Researcher: The target is an NADP-dependent oxidoreductase domain-containing protein from Mesangiospermae: MAMMMELNNGLKMPIMGLGVWRMEGKSIRDLILNAIKIGYRHFDCAADYKNEAEVGEALAEAFQTGLVKREDLFVTTKLWNSDHGHVVEACKDSLKKLQLEYLDLYLVHFPIATKHTGVGATASALDQDGVLEIDTTISLETTWHAMEDLVSMGLVRSIGISNYDIFLTRDCLAYSKVKPAVNQVETHPYFQRDSLVKFCQKHGICVTAHTPLGGAAANTEWFGSVSCLDDPVLKVR

The starting design is a 70-residue minibinder: MSLPIFANLDVEVEDDDDDERYRAATGIARNLDTGTTIKLTLDGANLDLVEALEASFEIGQEVIEELRKR

Structure prediction before any mutation:
């Protein structure tokens, strides 16, 4: 039975999610189907992982065989940087690939709009100086209002942000009509993030973390100042 | 009441060409009121896919439950 938390819109999210970012093109079916059989109920996808179609095929098989019902799964995916000006189109592309009629959670993956490269082509174009080609004509506010439209259209149940710092999160609260339900922090949670996490919690934003398996050396550095591993349960490996 | 940072599991396929082996990490959760941070690193070398998913699920549940008590 999945442990759940309540988002700021009253919807519930399984606390434990399975990230699929390193499984592109490989055994996604086996990963998803076995995870469902074991008890996973939250899948954390993204357009940039380039595997939404494979995840979608596995989910469709799970539904068709009666392994799980759609309402019992929580599916997250994310808007890529190059699609900040094409939110509705990008969301529909993700829904098509995932073979879903709605997402449980849709996130702005990074707070940076880059040059559009065609929906589904999630690329990072560089300019003539080798610098990421940022689209300065698209504000985060513009992107967020398009995210809010997805809720009104019934395409997503909840919307959120990812990799926003405290200043960007504050601005989002100021211009939002629908508050972000989640801020997913992927790498550096506890320096500035202590203030960020407390700020988000004060304003009803769930803070989630993503810690890749292969990041032990980097994780040691930014966890080294936090006392966390004297519990016997945590010492089991 | 503070909400913990949820555990997020990434499964990594090892580069052993003879055998697909997995490690899993369930991630990190923190109670900001107490400062308690729980990091879980699953040493899953030589696990098959099902074993890695099961181990990560069970340990992740234990970590989340322990964090709620703290």
């Amino acid at each position: 039975m999945a442990m759940m938390m309540e988002l700021n819109n009253g919807l519930k999210m399984p606390i434990m999610g399975l990230g699929v970012w390193r499984m592109e093109g490989k055994s996604i079916r086996d990963l998803i189907l076995n995870a469902i059989k074991i008890g996973y109920r939250h899948f954390d996808c993204a357009a940039d992982y380039k595997n939404e179609a494979e995840v979608g095929e596995a989910l469709a098989e799970a539904f068709q065989t009666g392994l799980v019902k759609r309402e019992d799964l929580f599916v997250t995916t994310k808007l890529w940087n190059s699609d900040h000006g094409h939110v509705v189109e990008a969301c529909k592309d993700s829904l098509k690939k995932l073979q879903l009629e709605y997402l449980d959670l849709y996130l702005v993956h990074f707070p940076i709009a880059t040059k559009h490269t065609g929906v589904g082509a999630t690329a990072s174009a560089l300019d003539q100086d080798g610098v990421l080609e940022i689209d300065t004509t698209i504000s985060l506010e513009t992107t967020w209002h398009a995210m809010e439209d997805l809720v009104s259209m019934g395409l997503v149940r909840s919307i959120g942000i990812s990799n926003y710092d405290i200043f960007l999160t504050r601005d989002c609260l100021a211009y939002s009509k629908v508050k972000p339900a989640v801020n997913q922090v992927e790498t550096h949670p506890y320096f500035q993030r202590d203030s960020l996490v407390k700020f988000c919690q004060k304003h009803g934003i769930c803070v989630t973390a993503h810690t890749p398996l292969g990041g032990a050396a980097a994780n040691t550095e930014w966890f080294g100042s936090v006392s966390c591993l004297d519990d016997p349960v945590l010492k089991v490996r | 009441m503070s909400l913990p940072i949820f555990a997020n599991l990434d499964v990594e396929v090892e580069d052993d060409d003879d055998d697909e082996r997995y490690r899993a990490a369930t991630g990190i959760a923190r109670n900001l009121d107490t400062g308690t941070t729980i990091k879980l690193t699953l040493d899953g070398a030589n696990l098959d896919l099902v074993e890695a998913l099961e181990a990560s699920f069970e340990i992740g549940q234990e970590v989340i439950e322990e964090l709620r008590k703290r």

Where does it sit?

Modeller: Its first strand pairs with the backbone of target G17 and G19, while its helix lays L53, F57 and I64 across a largely hydrophobic surface that includes target M16, L31, I38 and Y40. I mark the target's residues as such; the rest are the binder's. Every structure and every effect on binding here is computed from a predicted interface, not measured.

Researcher: What does R30E/L49D do?

Modeller: It scores below the starting design, which remains the template, meaning the best design so far. Reversing the charge at 30 trades a salt bridge with target D194 for one with target R237. Helix residue L49 rests against target D30 and L31, and aspartate loses that contact, plausibly through charge repulsion.

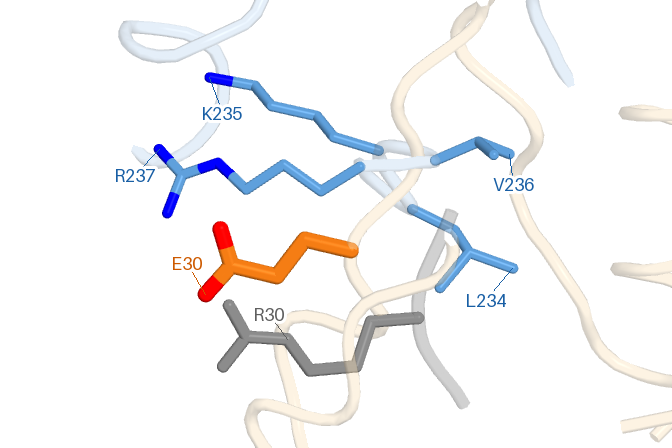
R30E near target R237, with the old binder laid onto the new pose, the old side chain gray, the new orange and target residues blue. Throughout, dashed lines are the polar contacts of just the one model drawn; a bond that most other predictions lack is treated as absent in the text.

Researcher: And D10S/L32N?

Modeller: This variant scores above the template and replaces it. Serine in the first strand gives up aspartate's contacts with target W21 and H210. Loop residue 32 exchanges packing against target V197, K198 and Q201 for hydrogen bonds to target Q201 and the backbone of target V207. These may anchor the loop more precisely, though either change could be responsible.

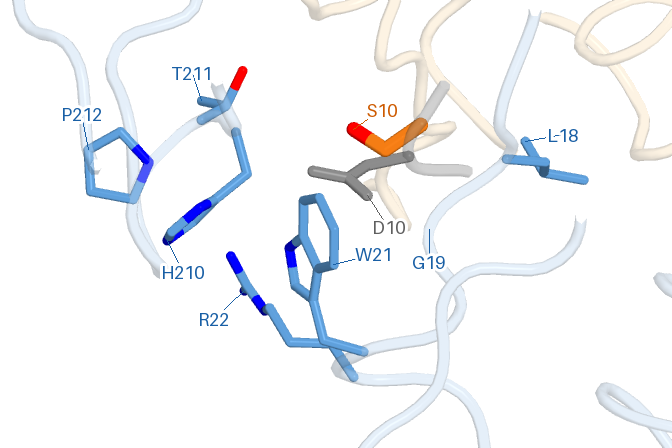
D10S with target L18, G19, W21 and H210.

Researcher: What about I28V/N32Y?

Modeller: It scores below the template. In the second strand, the shorter valine loses isoleucine's packing against target T187 and A209. Tyrosine lies against target D194 and V197 without asparagine's hydrogen bonds, and A7 loses its backbone pairing with the target.

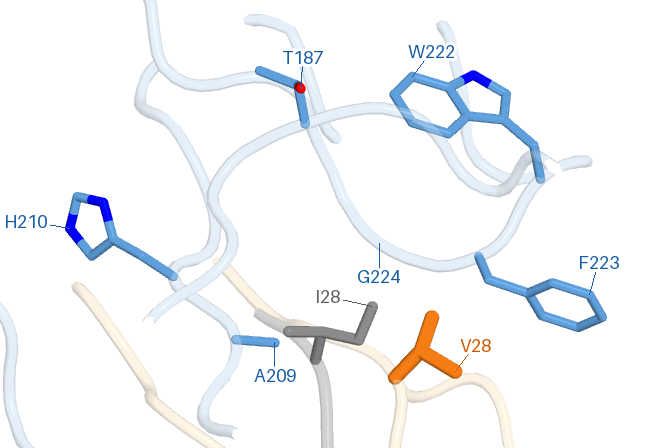
I28V with target T187, A209 and W222.

Researcher: How does D19Y/N31D/G44A fare?

Modeller: Below the template. None of these positions has a steady target contact beforehand, and afterwards only Y19, in a loop, grazes target S27. The pose shifts, but the contacts don't explain the drop.

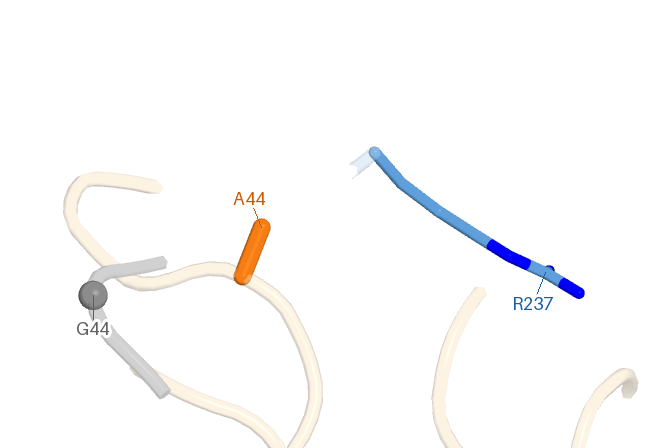
G44A and target R237, with the old binder laid onto the new pose.

Researcher: And E54V/V63F, in the helix?

Modeller: That pair scores below the template. Valine at 54 still meets target I38, and position 63 has no lasting contact with either side chain, so the added hydrophobicity finds no new partner. In the shifted pose, N8 loses its hydrogen bond to target D44.

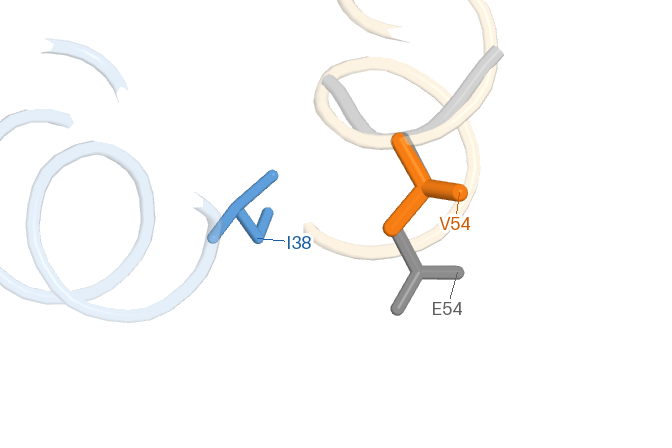
E54V beside target I38.

Researcher: What happens with T37F/L53Y?

Modeller: It scores far below the template, and the binder can no longer be placed reliably. In the template, third-strand T37 pairs with the backbone of target F223, while L53 nestles among target L18, L31, N34, A35, I38 and Y40. Tyrosine may be too large for that pocket, although T37F could also contribute.

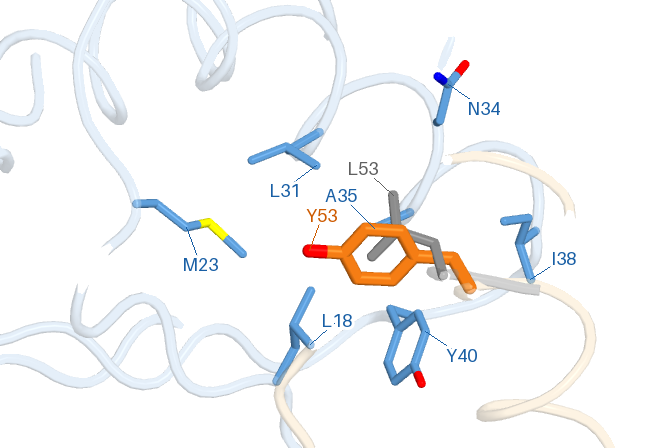
L53Y among target L18, L31, A35, I38 and Y40.

Researcher: What about Y22F/L40K?

Modeller: It scores about level with the template, which stays. Loop residue Y22 only brushes target M23 and S27, as third-strand L40 does target T220, and neither replacement holds a contact. The pose differs, but these side chains seem to contribute little here.

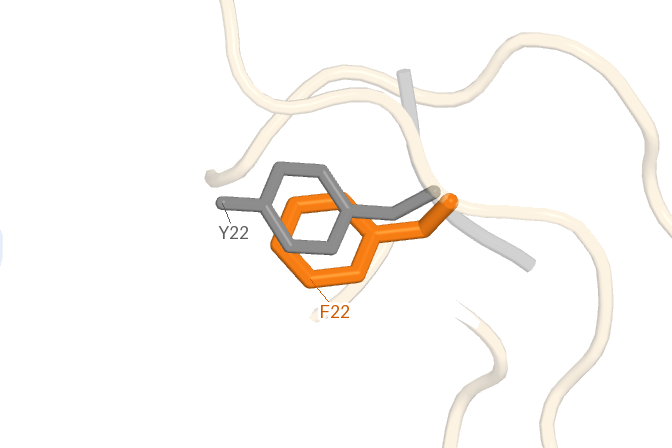
Y22F with the old binder laid onto the new pose and no target residue close enough to draw.

Researcher: And E12S/T26Y?

Modeller: The score is roughly unchanged, so neither is kept. Position 12 in the first strand touches the target only lightly either way. Tyrosine in the second strand gains packing against target T211 and G215, but I38 loses target W222, which may offset it.

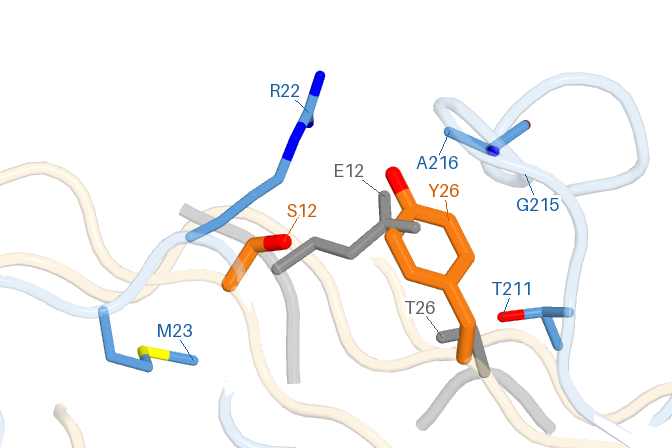
T26Y and E12S with target R22, M23, T211 and G215.

Researcher: How does L53R/E54D do?

Modeller: It falls far below the template, with no dependable pose. Arginine would bring a charge into leucine's mostly hydrophobic pocket, and burying an unpaired charge is costly. That seems the likelier cause, though shortening E54 could also disturb its contact with target I38.

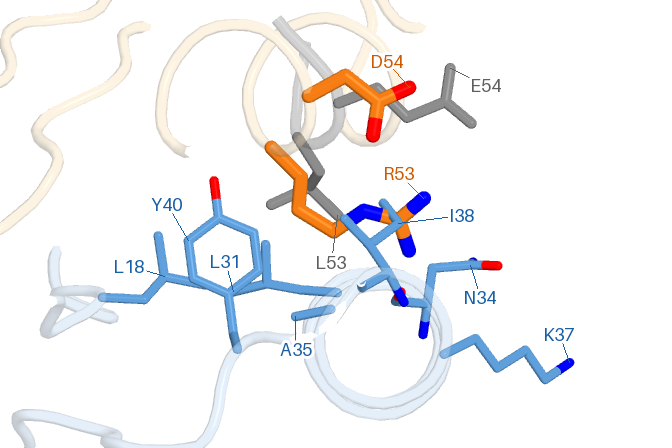
L53R/E54D laid onto the earlier design's pose, with target L18, L31, I38 and Y40.

Researcher: What does P4I/I5L/F57I give?

Modeller: A score below the template. Loop position 4 stays marginal, and L5 in the first strand gains target M16. In the helix, isoleucine keeps target M16, G39 and Y40 but loses target I38 and the backbone hydrogen bond to target Y40. Phenylalanine's broad ring may span this patch better, though hydrogen bonds from A7 and N8 also disappear.

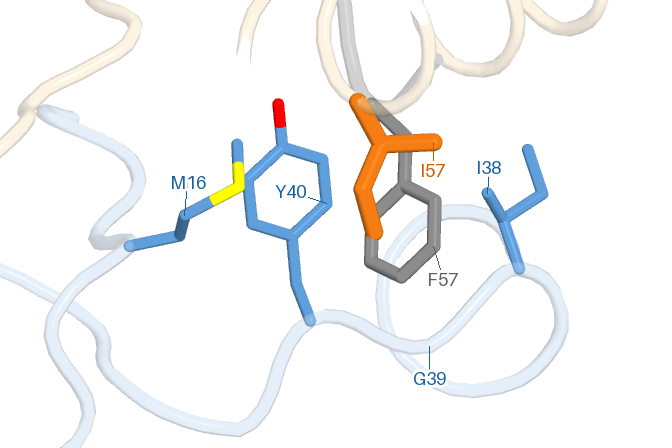
F57I with target M16, I38, G39 and Y40.

Researcher: And N32I/L49V?

Modeller: This one scores below the template. Isoleucine contacts target V197 and K198, much as the original leucine does, and forfeits asparagine's hydrogen bonds. Valine keeps target L31 but loses target D30. As in the N32Y variant, A7 comes unpaired, suggesting that N32 helps hold the binder in register.

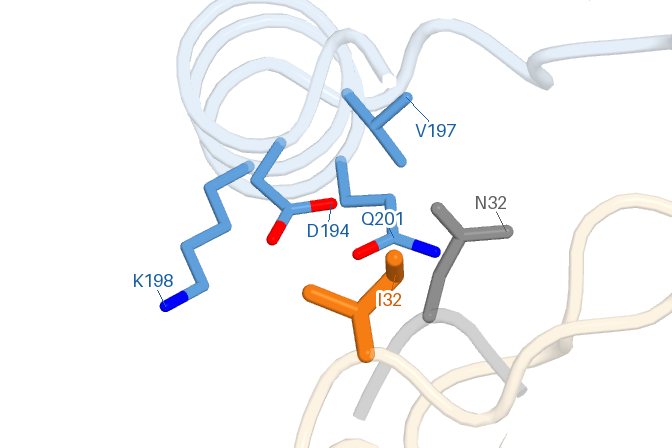
N32I with target V197, K198 and Q201, the old binder laid onto the new pose.

Researcher: What about E12R/I64Q?

Modeller: It comes in below the template. Arginine gains a hydrogen bond to target T220, but glutamine in the helix loses target M16 while keeping target M3 and I15. A polar amide probably suits those hydrophobic neighbours less well than isoleucine does. A7's backbone pairing goes too.

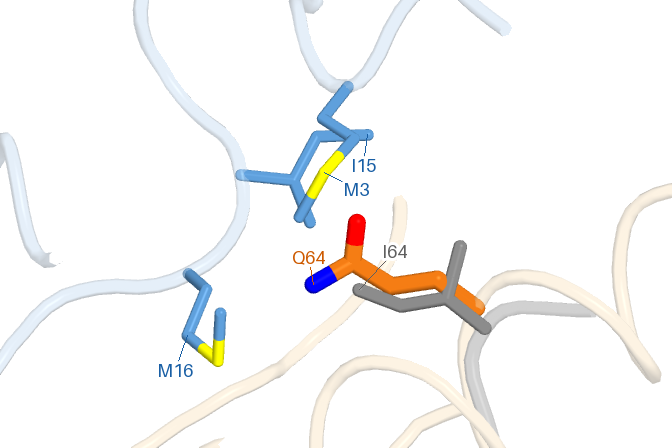
I64Q with target M3, I15 and M16.

Researcher: How about N8Q/V50A/L53I?

Modeller: The variant scores below the template. Glutamine keeps the hydrogen bond to target D44 but not the one to the backbone of target A209. Alanine only skims target N34, and isoleucine loses target L18 and the backbone hydrogen bond to target Y40. Shape may therefore matter at 53 as well as hydrophobicity, though no change is isolated.

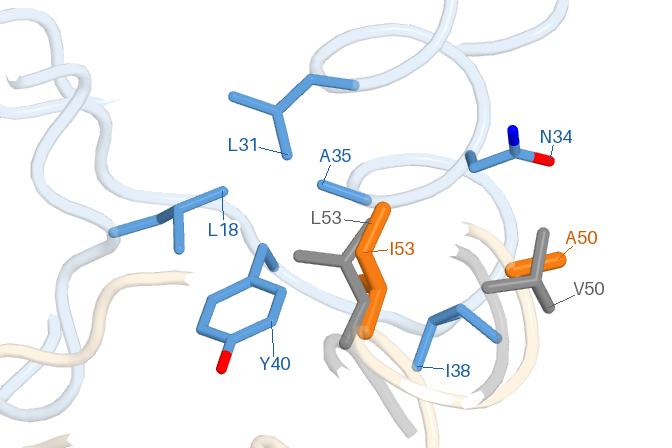
L53I and V50A with target L18, N34, I38 and Y40.

Researcher: And D19Y/R30V?

Modeller: It scores far above the template and takes its place. Tyrosine settles against target M23 and S27, where aspartate has no steady partner. In the second strand, an arginine that only grazes target V197 becomes a valine against target A209, and F6 and L9 gain packing too. Since D19Y also appears in a lower-scoring variant, the compact hydrophobic residue at 30 may matter more, but the other changes there cloud the comparison.

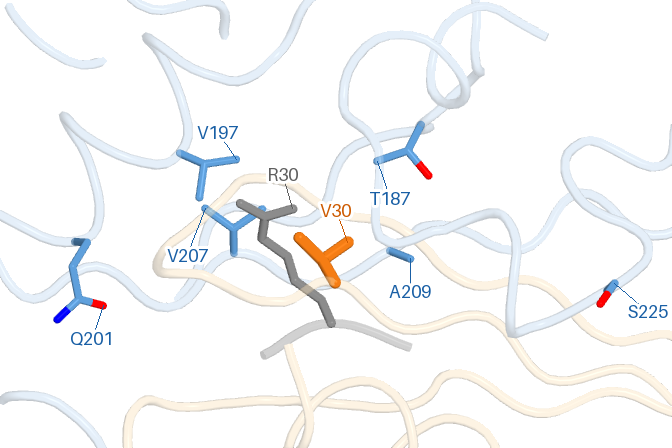
R30V with target T187, V197, V207 and A209.

Researcher: What does P4Y/N8S do?

Modeller: The score drops far below the template. Tyrosine gains target M13, H42 and T208, but the short serine loses the hydrogen bond to target D44. F6 and L9 both lose target M16, and F6 also target I15. The new contacts may come at the cost of the first strand's seating.

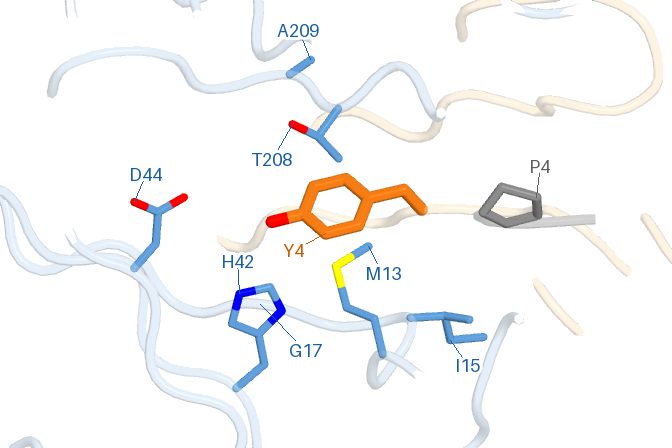
P4Y with target M13, H42 and T208, the old binder laid onto the new pose.

Researcher: What about S2L/N8Y/Q61L?

Modeller: It scores above the template, and all three changes carry forward. L2 lies against target M4 and K12, where serine has no steady contact, and M1 now pairs with the backbone of target A2 and M4. Y8 trades its hydrogen bond for packing against target G19, D44 and H210, while helix position 61 keeps target M16 with a more hydrophobic side chain. Securing the binder's N-terminus plausibly helps, but the credit can't be divided.

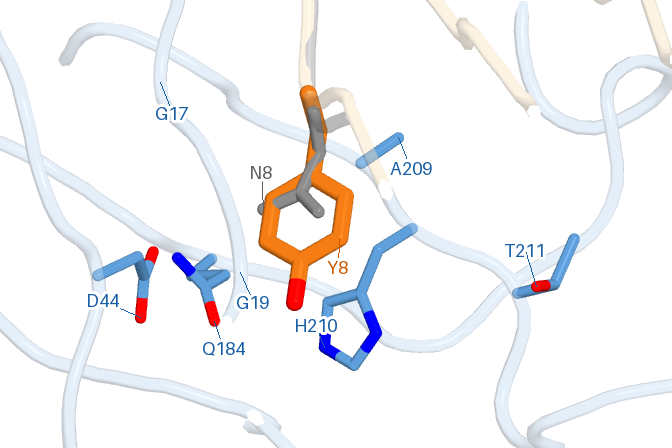
N8Y with target G19, D44 and H210.

Researcher: And Y19H/L61Y?

Modeller: That scores below the template. Y19 has no steady contact in this template, and histidine picks up target E24. Tyrosine at 61 moves from target M16 to target M3, which I64 loses, so the larger ring may compete with its helix neighbour.

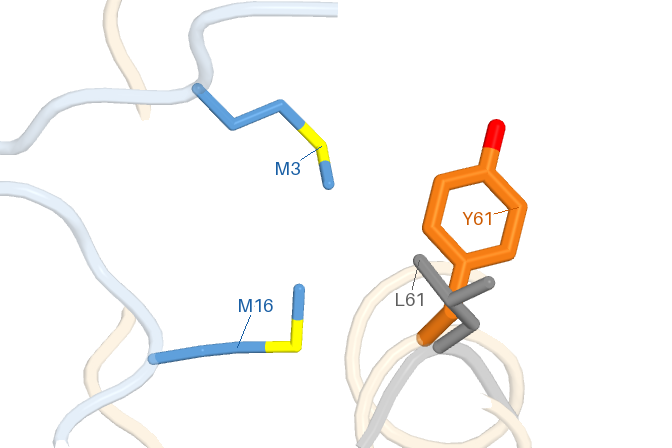
L61Y with target M3 and M16.

Researcher: How does M1E/T37I fare?

Modeller: Far below the template. Glutamate loses M1's backbone pairing and its contact with target M3, and L2 and L3 lose packing as well. Isoleucine loses T37's contacts with target P189 and F191 and its backbone hydrogen bond to target Q192. A charge may be unwelcome beside target methionines, and extra bulk unwelcome at 37; either could explain the fall.

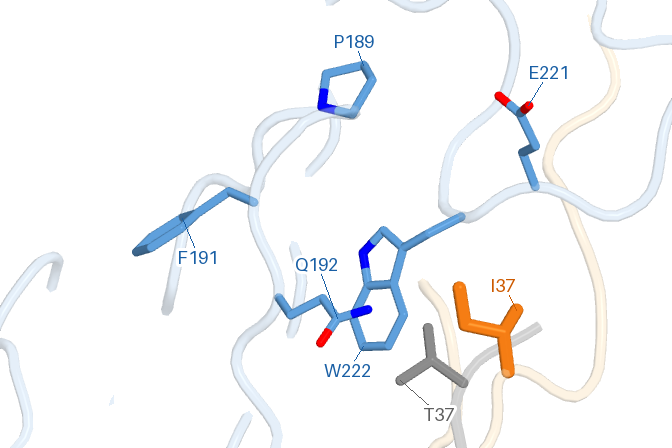
T37I with target P189, F191 and Q192.

Researcher: Which design is best overall?

Modeller: The one carrying S2L/N8Y/D10S/D19Y/R30V/L32N/Q61L, which scores far above the start and has a confidently predicted interface: MLLPIFAYLSVEVEDDDDYERYRAATGIAVNNDTGTTIKLTLDGANLDLVEALEASFEIGLEVIEELRKR

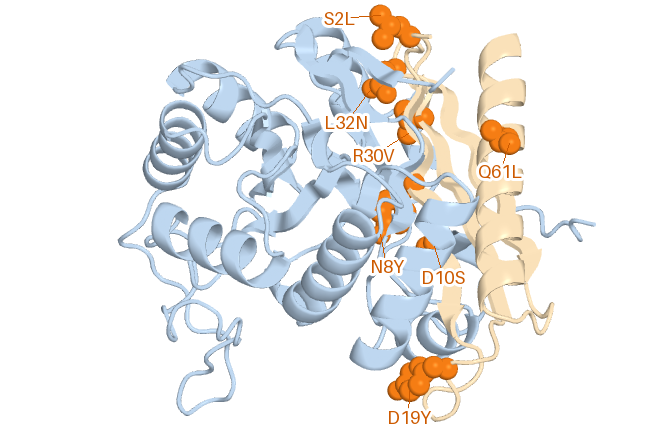
The final complex, with the target pale blue, the binder pale orange and side chains that differ from the start as orange spheres.

Researcher: So what does this target want from a binder?

Modeller: The predictions favor backbone pairing supported by hydrophobic packing. A7 and L9 pair along target I15, G17 and G19, with aromatic F6 and Y8 alongside, and hydrophobic residues 1 to 3 follow the target's N-terminus. On the helix, they favor leucine in the pocket at 53, phenylalanine at 57, and aliphatic side chains at 49, 61 and 64. Elsewhere they favor isoleucine at 28, compact valine at 30, hydrogen-bonding asparagine at 32 and small threonine at 37.

Because the changes come in groups, each preference is an inference. The predictions argue against charge or extra bulk at 53, polar replacements at 1, 49 and 64, large hydrophobic residues at 32 and 37, and new contacts that unseat the first strand.